# Mutations at a nanobody interface with a GIY-YIG domain-containing protein

The target was a bacterial GIY-YIG domain-containing protein: MTKNNHFIYILTNKNHTTFYVGRTIDLIQRIYTHRQKLVEGFTKKYNLTKLVYFESGGDFESSLARERKIKKYCRAWKKNLIESINPEWKDLYNLITKT

The starting nanobody, numbered sequentially along its chain, was: QVQLQESGGGLVQAGGSLRLSCAASGNNFILLSTGWYRQAPGKERELVAGIIVIIKTKYADSVKGRFTISRDNAKNTVYLQMNSLKPEDTAVYYCAVKVYRSGSPDGISYYWGQGTQVTVSS

In silico complex, binder last:
Amino acid sequence: MTKNNHFIYILTNKNHTTFYVGRTIDLIQRIYTHRQKLVEGFTKKYNLTKLVYFESGGDFESSLARERKIKKYCRAWKKNLIESINPEWKDLYNLITKT
Amino acid sequence: QVQLQESGGGLVQAGGSLRLSCAASGNNFILLSTGWYRQAPGKERELVAGIIVIIKTKYADSVKGRFTISRDNAKNTVYLQMNSLKPEDTAVYYCAVKVYRSGSPDGISYYWGQGTQVTVSS
């Protein structure tokens, strides 16, 4: 079975000052690896473990294009996007791993 | 891509209840923004109830207090409980998943189920 959903997500730190935009076919596992700091790079260096946004892409190329577009948003636009679905800035990982 | 199958429609008298089910194929259904839409003859398809990125539910004003959307993540199923049904609720009801797709208007696209007919007699 190769019917994978594509996700675009935003991670941030405790103070919501630094953002990481990523793309994955397995959101729960990818965020887990960021939270455990098992991946070298930007998110580990800046403690970006809080999942504040995600959305589904319809296919790989749409997801890639969407990720690139969101990466170019200034901080204010990323904040607006996050608040469009998550105005309380909850850590969504806790919600997607229940049940 | 995800495949959706609705069930539970039928004929019911005004004041009655129905429960619609939408079974989904594919992984990670809990992570998808899902919803129920309806379309009466000659009218545009409209959102009835939605689950926005697992965070909150949203209802059309005309169904608030009467309809409840819920999901069972273990069964990959979304439900619409419809109570106090009225003749104006008569429509084909569709389950849908909203996704981003480049090339679509506003970047929004939907995967639709086949629909299930709900008919409310007076």

All structures and outcomes described here, whether gains, losses or ties, were computed rather than measured.

## Trial 1: L31I + I54E + V99A + R101P

In the starting nanobody, L31 of CDR1 touched target F7, L27, F54 and I96, and I54 of CDR2 touched target L95 and I96. In CDR3, V99 lay against target S56 and G58, while R101 formed a salt bridge with target D59. The calculation strongly disfavored the variant, leaving the starting design as the incumbent. No reliable binding mode emerged. A charge beside hydrophobic residues and the loss of the salt bridge were plausible causes, but could not be separated.

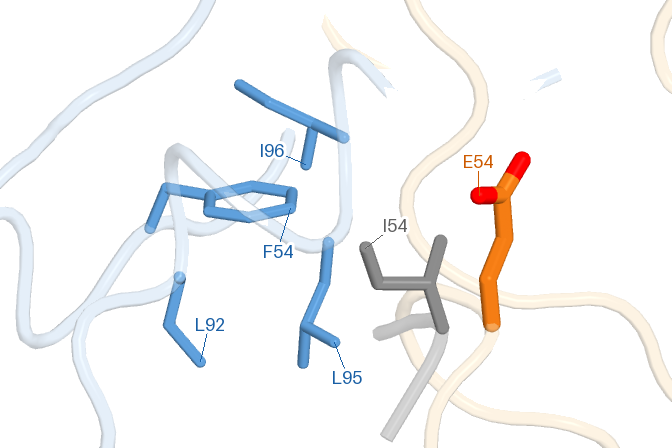
I54E overlaid on the incumbent's pose near target L92, L95 and I96, with the old side chain gray, the new one orange and target residues blue. Each close-up shows one of several predicted models, with close polar atoms joined by dashes; the discussion ignores those that don't recur across predictions.

## Trial 2: S102Q

S102 of CDR3 rested on the target's helical S62 and hydrogen-bonded to it through both backbone and side chain. Glutamine was neither favored nor disfavored, and the incumbent stayed. Q102 kept the backbone bond and the packing, lost the side-chain bond and reached target A65, so the added contact may have offset the lost one.

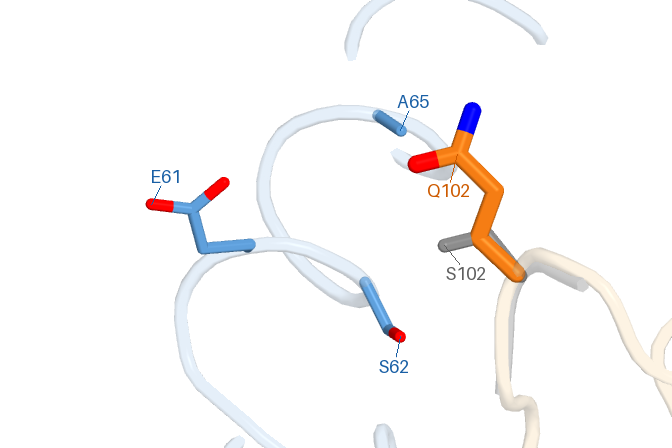
S102Q beside target E61, S62 and A65.

## Trial 3: V53G + I55S + K98E + Y100F

In CDR2, V53 contacted target F54 and I85, and I55 contacted target N86 and L92. In CDR3, K98 grazed target S56, while Y100 made backbone-to-backbone hydrogen bonds with target S56 and G58 and leaned on S62 and R66. This set was heavily disfavored, and the nanobody could not be placed with confidence. Stripping two hydrophobic side chains from CDR2 may have contributed, as may either CDR3 change.

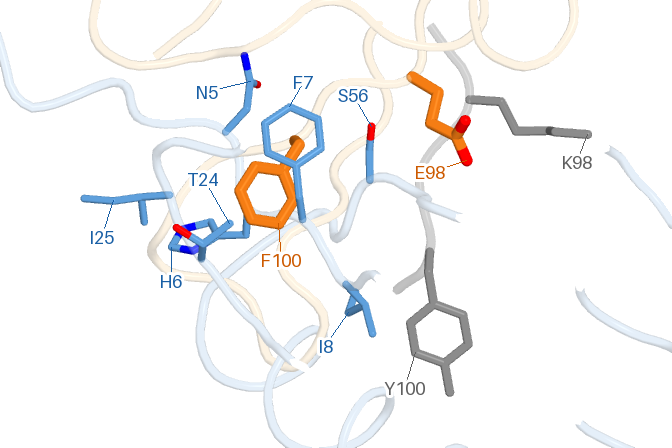
Y100F and K98E overlaid on the incumbent's pose, with target N5, F7 and S56.

## Trial 4: L31Y + I55F + Y100I

Nanobody L31 sat in the hydrophobic patch around target F7, I55 met target N86 and L92, and Y100 lay on target S62 and R66. The calculation disfavored the combination by a wide margin. With no dependable pose, any explanation was tentative: the new rings may have crowded sites suited to aliphatic groups, while isoleucine lacked the reach of tyrosine.

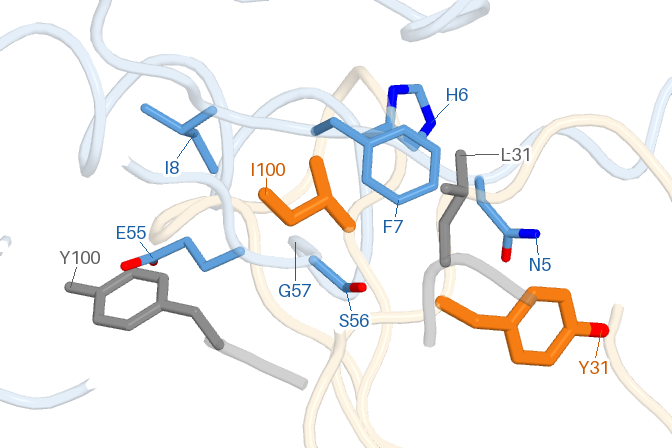
Y100I and L31Y overlaid on the incumbent's pose, with target F7, E55 and S56.

## Trial 5: I55L

I55 of CDR2, which touched target N86 and L92, was exchanged for its isomer. The calculation was essentially indifferent, and the incumbent was retained. L55 preserved both contacts and added target L95, suggesting that the site accepted either branching pattern and that an extra contact need not bring a gain.

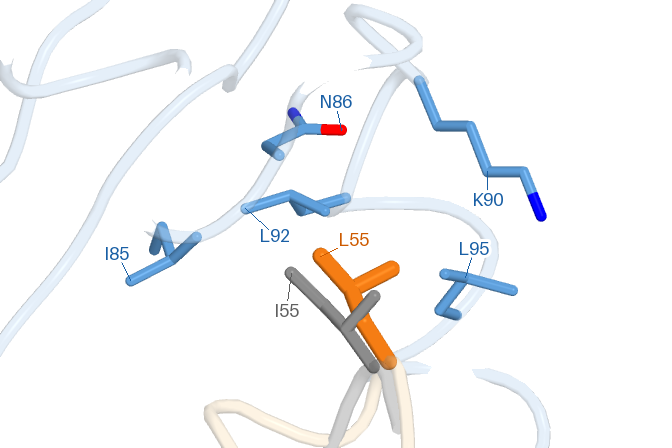
I55L among target N86, L92 and L95.

## Trial 6: I55Y

The same isoleucine, lying against target N86 and L92, became tyrosine. This mutation was disfavored and yielded no well-defined complex. Since leucine had been tolerated, the likely difficulty was fitting a larger, rigid ring with a polar tip against this surface.

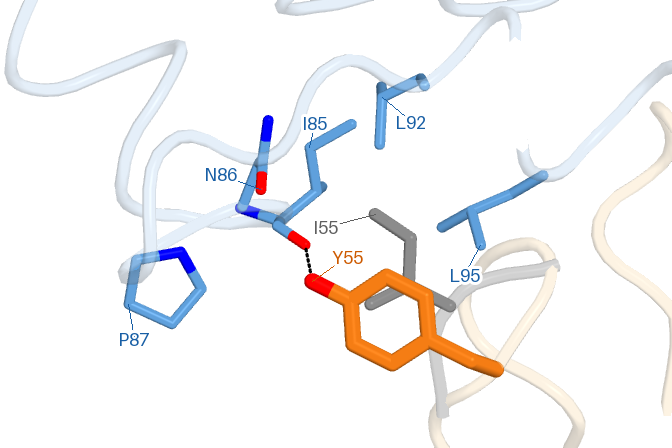
I55Y near target N86, P87 and L92.

## Trial 7: N27W + I55L + S102Q

The backbone of N27 in CDR1 hydrogen-bonded to target N5, I55 touched target N86 and L92, and S102 bonded to target S62. The calculation favored the variant, and all three mutations passed into the new incumbent.

W27 packed against target N5, L55 had no persistent partner in this model, and Q102 held its backbone bond to target S62. Elsewhere, nanobody I30 gained contact with target I96, and L32 lost contact with target N5. The other two mutations had been neutral singly, which pointed to the tryptophan or to a joint effect, but N27W was not tested alone.

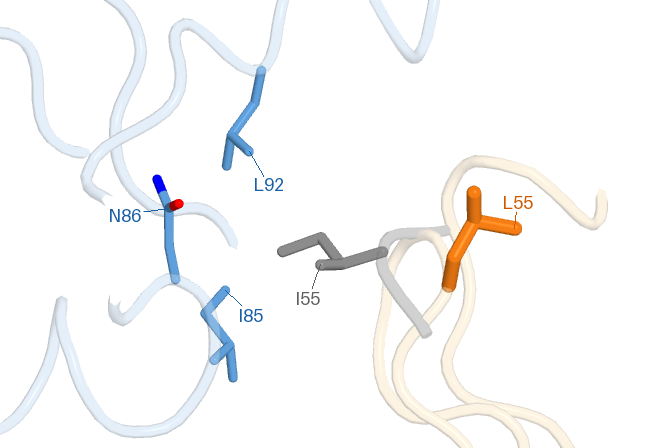
I55L with target I85, N86 and L92.

## Trial 8: I30L + L31V + I54V + Y100S

Nanobody I30, L31 and I54 converged on target I96, with L31 also touching target F7 and F54, and I54 target L95. Y100 paired with the target backbone and covered S62 and R66. The variant was strongly disfavored and had no trustworthy pose. Shortening three side chains at once probably removed too much packing, although no one mutation could be blamed.

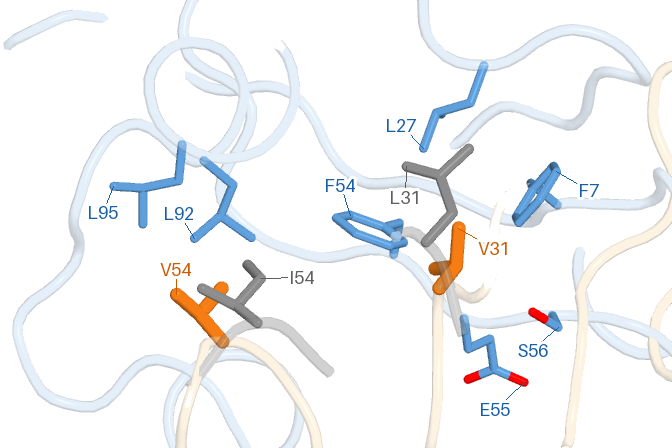
I54V and L31V overlaid on the incumbent's pose, with target F7, F54 and L95.

## Trial 9: L32H

L32 of CDR1 only brushed S56, on a target strand. Histidine was favored by the calculation and joined the incumbent. H32 packed against target F7 and hydrogen-bonded to S56, so its polar ring appeared to suit a site with an aromatic group beside a hydroxyl. Nanobody V99 also gained target G57, while L31 lost target F54 and V53 lost target I85.

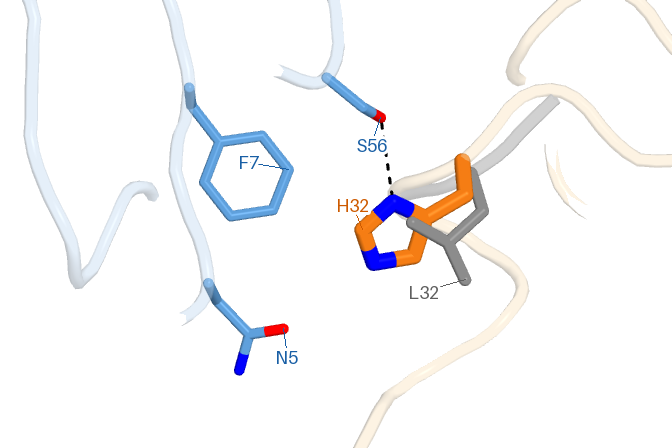
L32H beside target N5, F7 and S56.

## Trial 10: I52W + I54F + R101E

In CDR2, I52 touched target I85, and I54 touched target L95 and I96. R101 lay on target G58 and paired with D59. The calculation weighed heavily against these mutations and settled on no convincing arrangement. Glutamate would be expected to repel target D59, and the aromatic groups may have been too bulky for the helical surface.

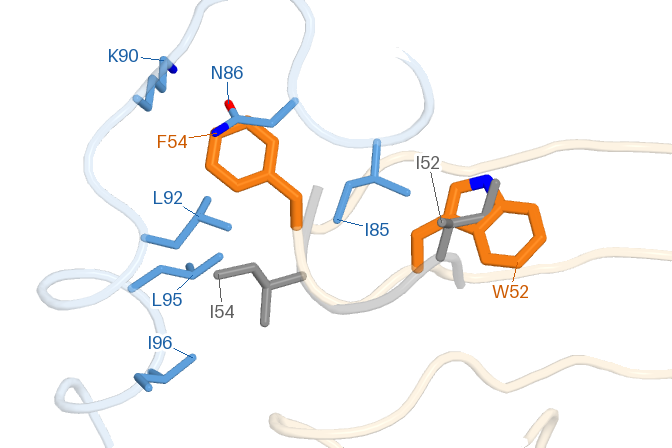
I54F and I52W near target I85, L95 and I96.

## Trial 11: I30T

I30 of CDR1 rested against target I96. Threonine was disfavored, so isoleucine remained. T30 made no lasting contact with the target, and nanobody I52 also lost its contact with target I85. The smaller, more polar side chain was probably a poor partner for the target's isoleucine.

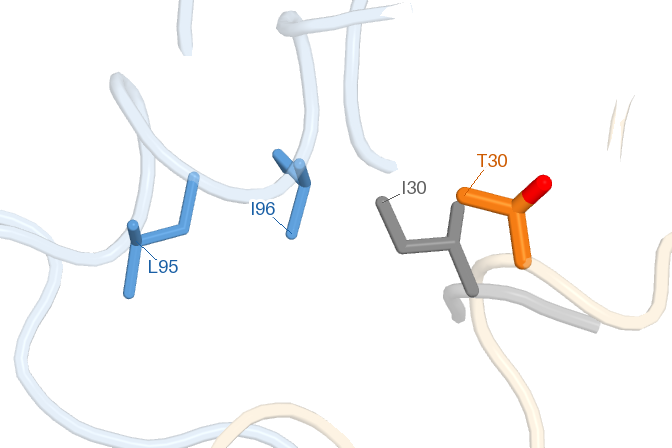
I30T beside target L95 and I96.

## Trial 12: I30F + L55Q + V99R

In the incumbent, I30 met target I96, L55 now touched target N86 and L92, and V99 lay along target S56, G57 and G58. Replacing all three was sharply disfavored, and the resulting pose was uncertain. Arginine may have been too long for a site so near the target backbone, although added bulk at 30 or polarity at 55 could also have mattered.

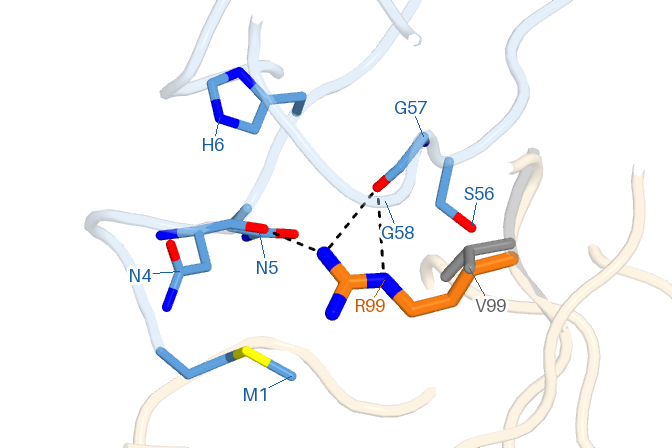
V99R near target S56, G57 and G58.

## Trial 13: L31Y + L55I + Y100W + Q102S

Nanobody L31 contacted target F7, I28 and I96, and L55 contacted target N86 and L92. Y100 and Q102 shared target S62, with Y100 also on R66. The calculation strongly disfavored the set and gave no reliable complex. Because L55I and Q102S restored starting residues, suspicion fell on the enlargements at 31 and 100, though neither was isolated.

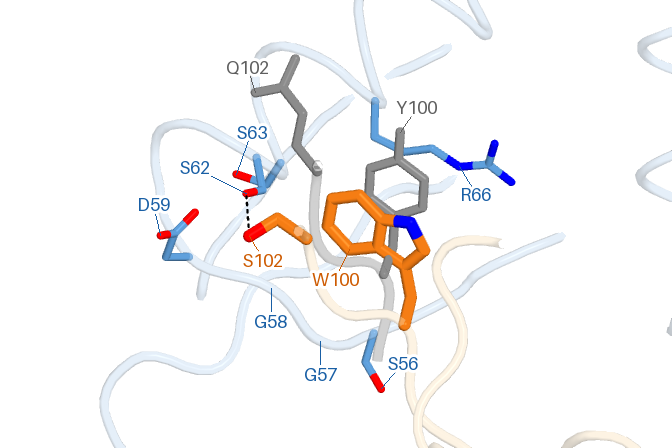
Y100W and Q102S with target G58, S62 and R66.

## Trial 14: G26N + I54T + L55V + Y111E

G26 of CDR1 skimmed target N5, I54 touched target L95 and I96, and L55 touched target N86 and L92. Y111 of CDR3 hydrogen-bonded to the backbone of target G58. Together the mutations were favored, and all four were carried forward.

T54 hydrogen-bonded to the backbone of target I85 and packed against I85, L92 and L95, while V55 met target L95. N26 only grazed target T2, N4 and N5, and E111 had no consistent partner. Threonine's ability to offer both a methyl and a hydroxyl group was a plausible source of the gain, but the evidence applied only to the whole set.

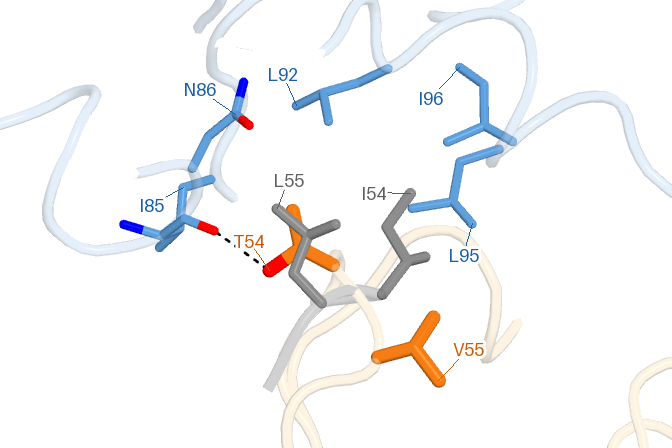
I54T and L55V among target I85, L92 and L95.

## Trial 15: L31K + H32K + R101T

Nanobody L31 nestled against target F7, I28 and I96, H32 engaged target F7 and S56, and R101 formed the salt bridge to target D59. The variant was disfavored by a large margin, with no credible placement on the target. Lysines would probably be costly to bury around target F7, and threonine could not replace the ion pair.

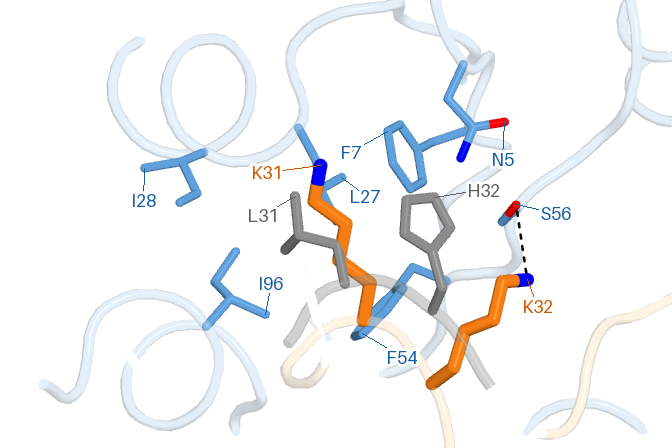
L31K and H32K near target F7, I28, S56 and I96.

## Trial 16: Y100T

Y100 of CDR3 paired its backbone with target S56 and G58 and packed against S62 and R66. The calculation strongly disfavored this single mutation. T100 kept the backbone pairing and the R66 contact, and even added hydrogen bonds to target E55 and the S56 backbone. However, it no longer touched target S62, and nanobody V99 lost target S56. The new polar bonds apparently could not replace the packing that the ring provided.

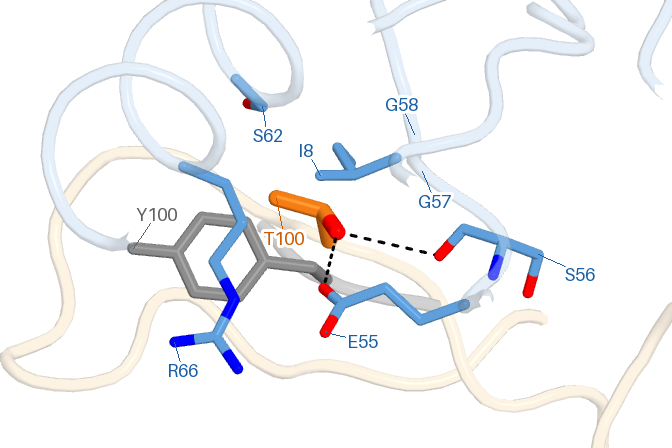
Y100T with target E55, S56, S62 and R66.

## The final design: G26N + N27W + L32H + I54T + I55V + S102Q + Y111E

The best design, from trial 14, was strongly favored over the start and had a confidently predicted interface. Its sequence was: QVQLQESGGGLVQAGGSLRLSCAASNWNFILHSTGWYRQAPGKERELVAGIIVTVKTKYADSVKGRFTISRDNAKNTVYLQMNSLKPEDTAVYYCAVKVYRQGSPDGISYEWGQGTQVTVSS

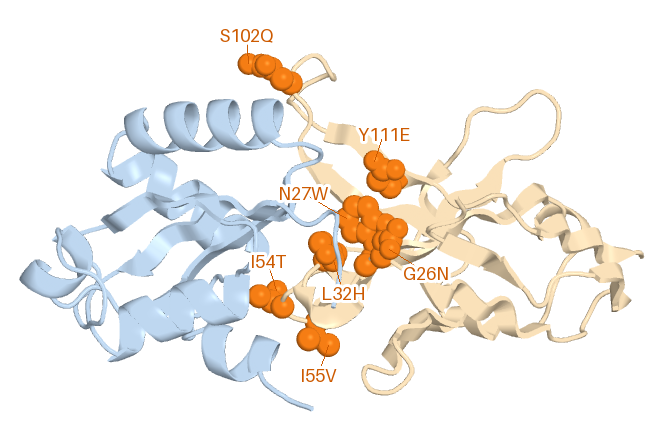
The final complex, with the target pale blue, the nanobody pale orange and side chains that differ from the start as orange spheres.

The predictions favored a binder that covered the target's hydrophobic surface with moderately sized side chains. In CDR1, these were aliphatic I30 on target I96 and L31 on target F7, I28 and I96, with the polar ring of H32 linking target F7 and S56. In CDR2, I52 and V53 met target I85 and F54, respectively. Position 54 accepted a threonine that both packed and hydrogen-bonded, and position 55 suited aliphatic residues better than tyrosine.

In CDR3, the favored designs kept compact V99 along target S56 to G58, the backbone pairing and ring of Y100, and the positive charge of R101 opposite target D59. Either serine or glutamine at 102 supplied a backbone bond to target S62.

The clearest substitutions to avoid in the predictions were threonine at 30 or 100 and tyrosine at 55. Combined mutations argued less directly against charges or large rings at 31 and 54, and against giving up the salt bridge.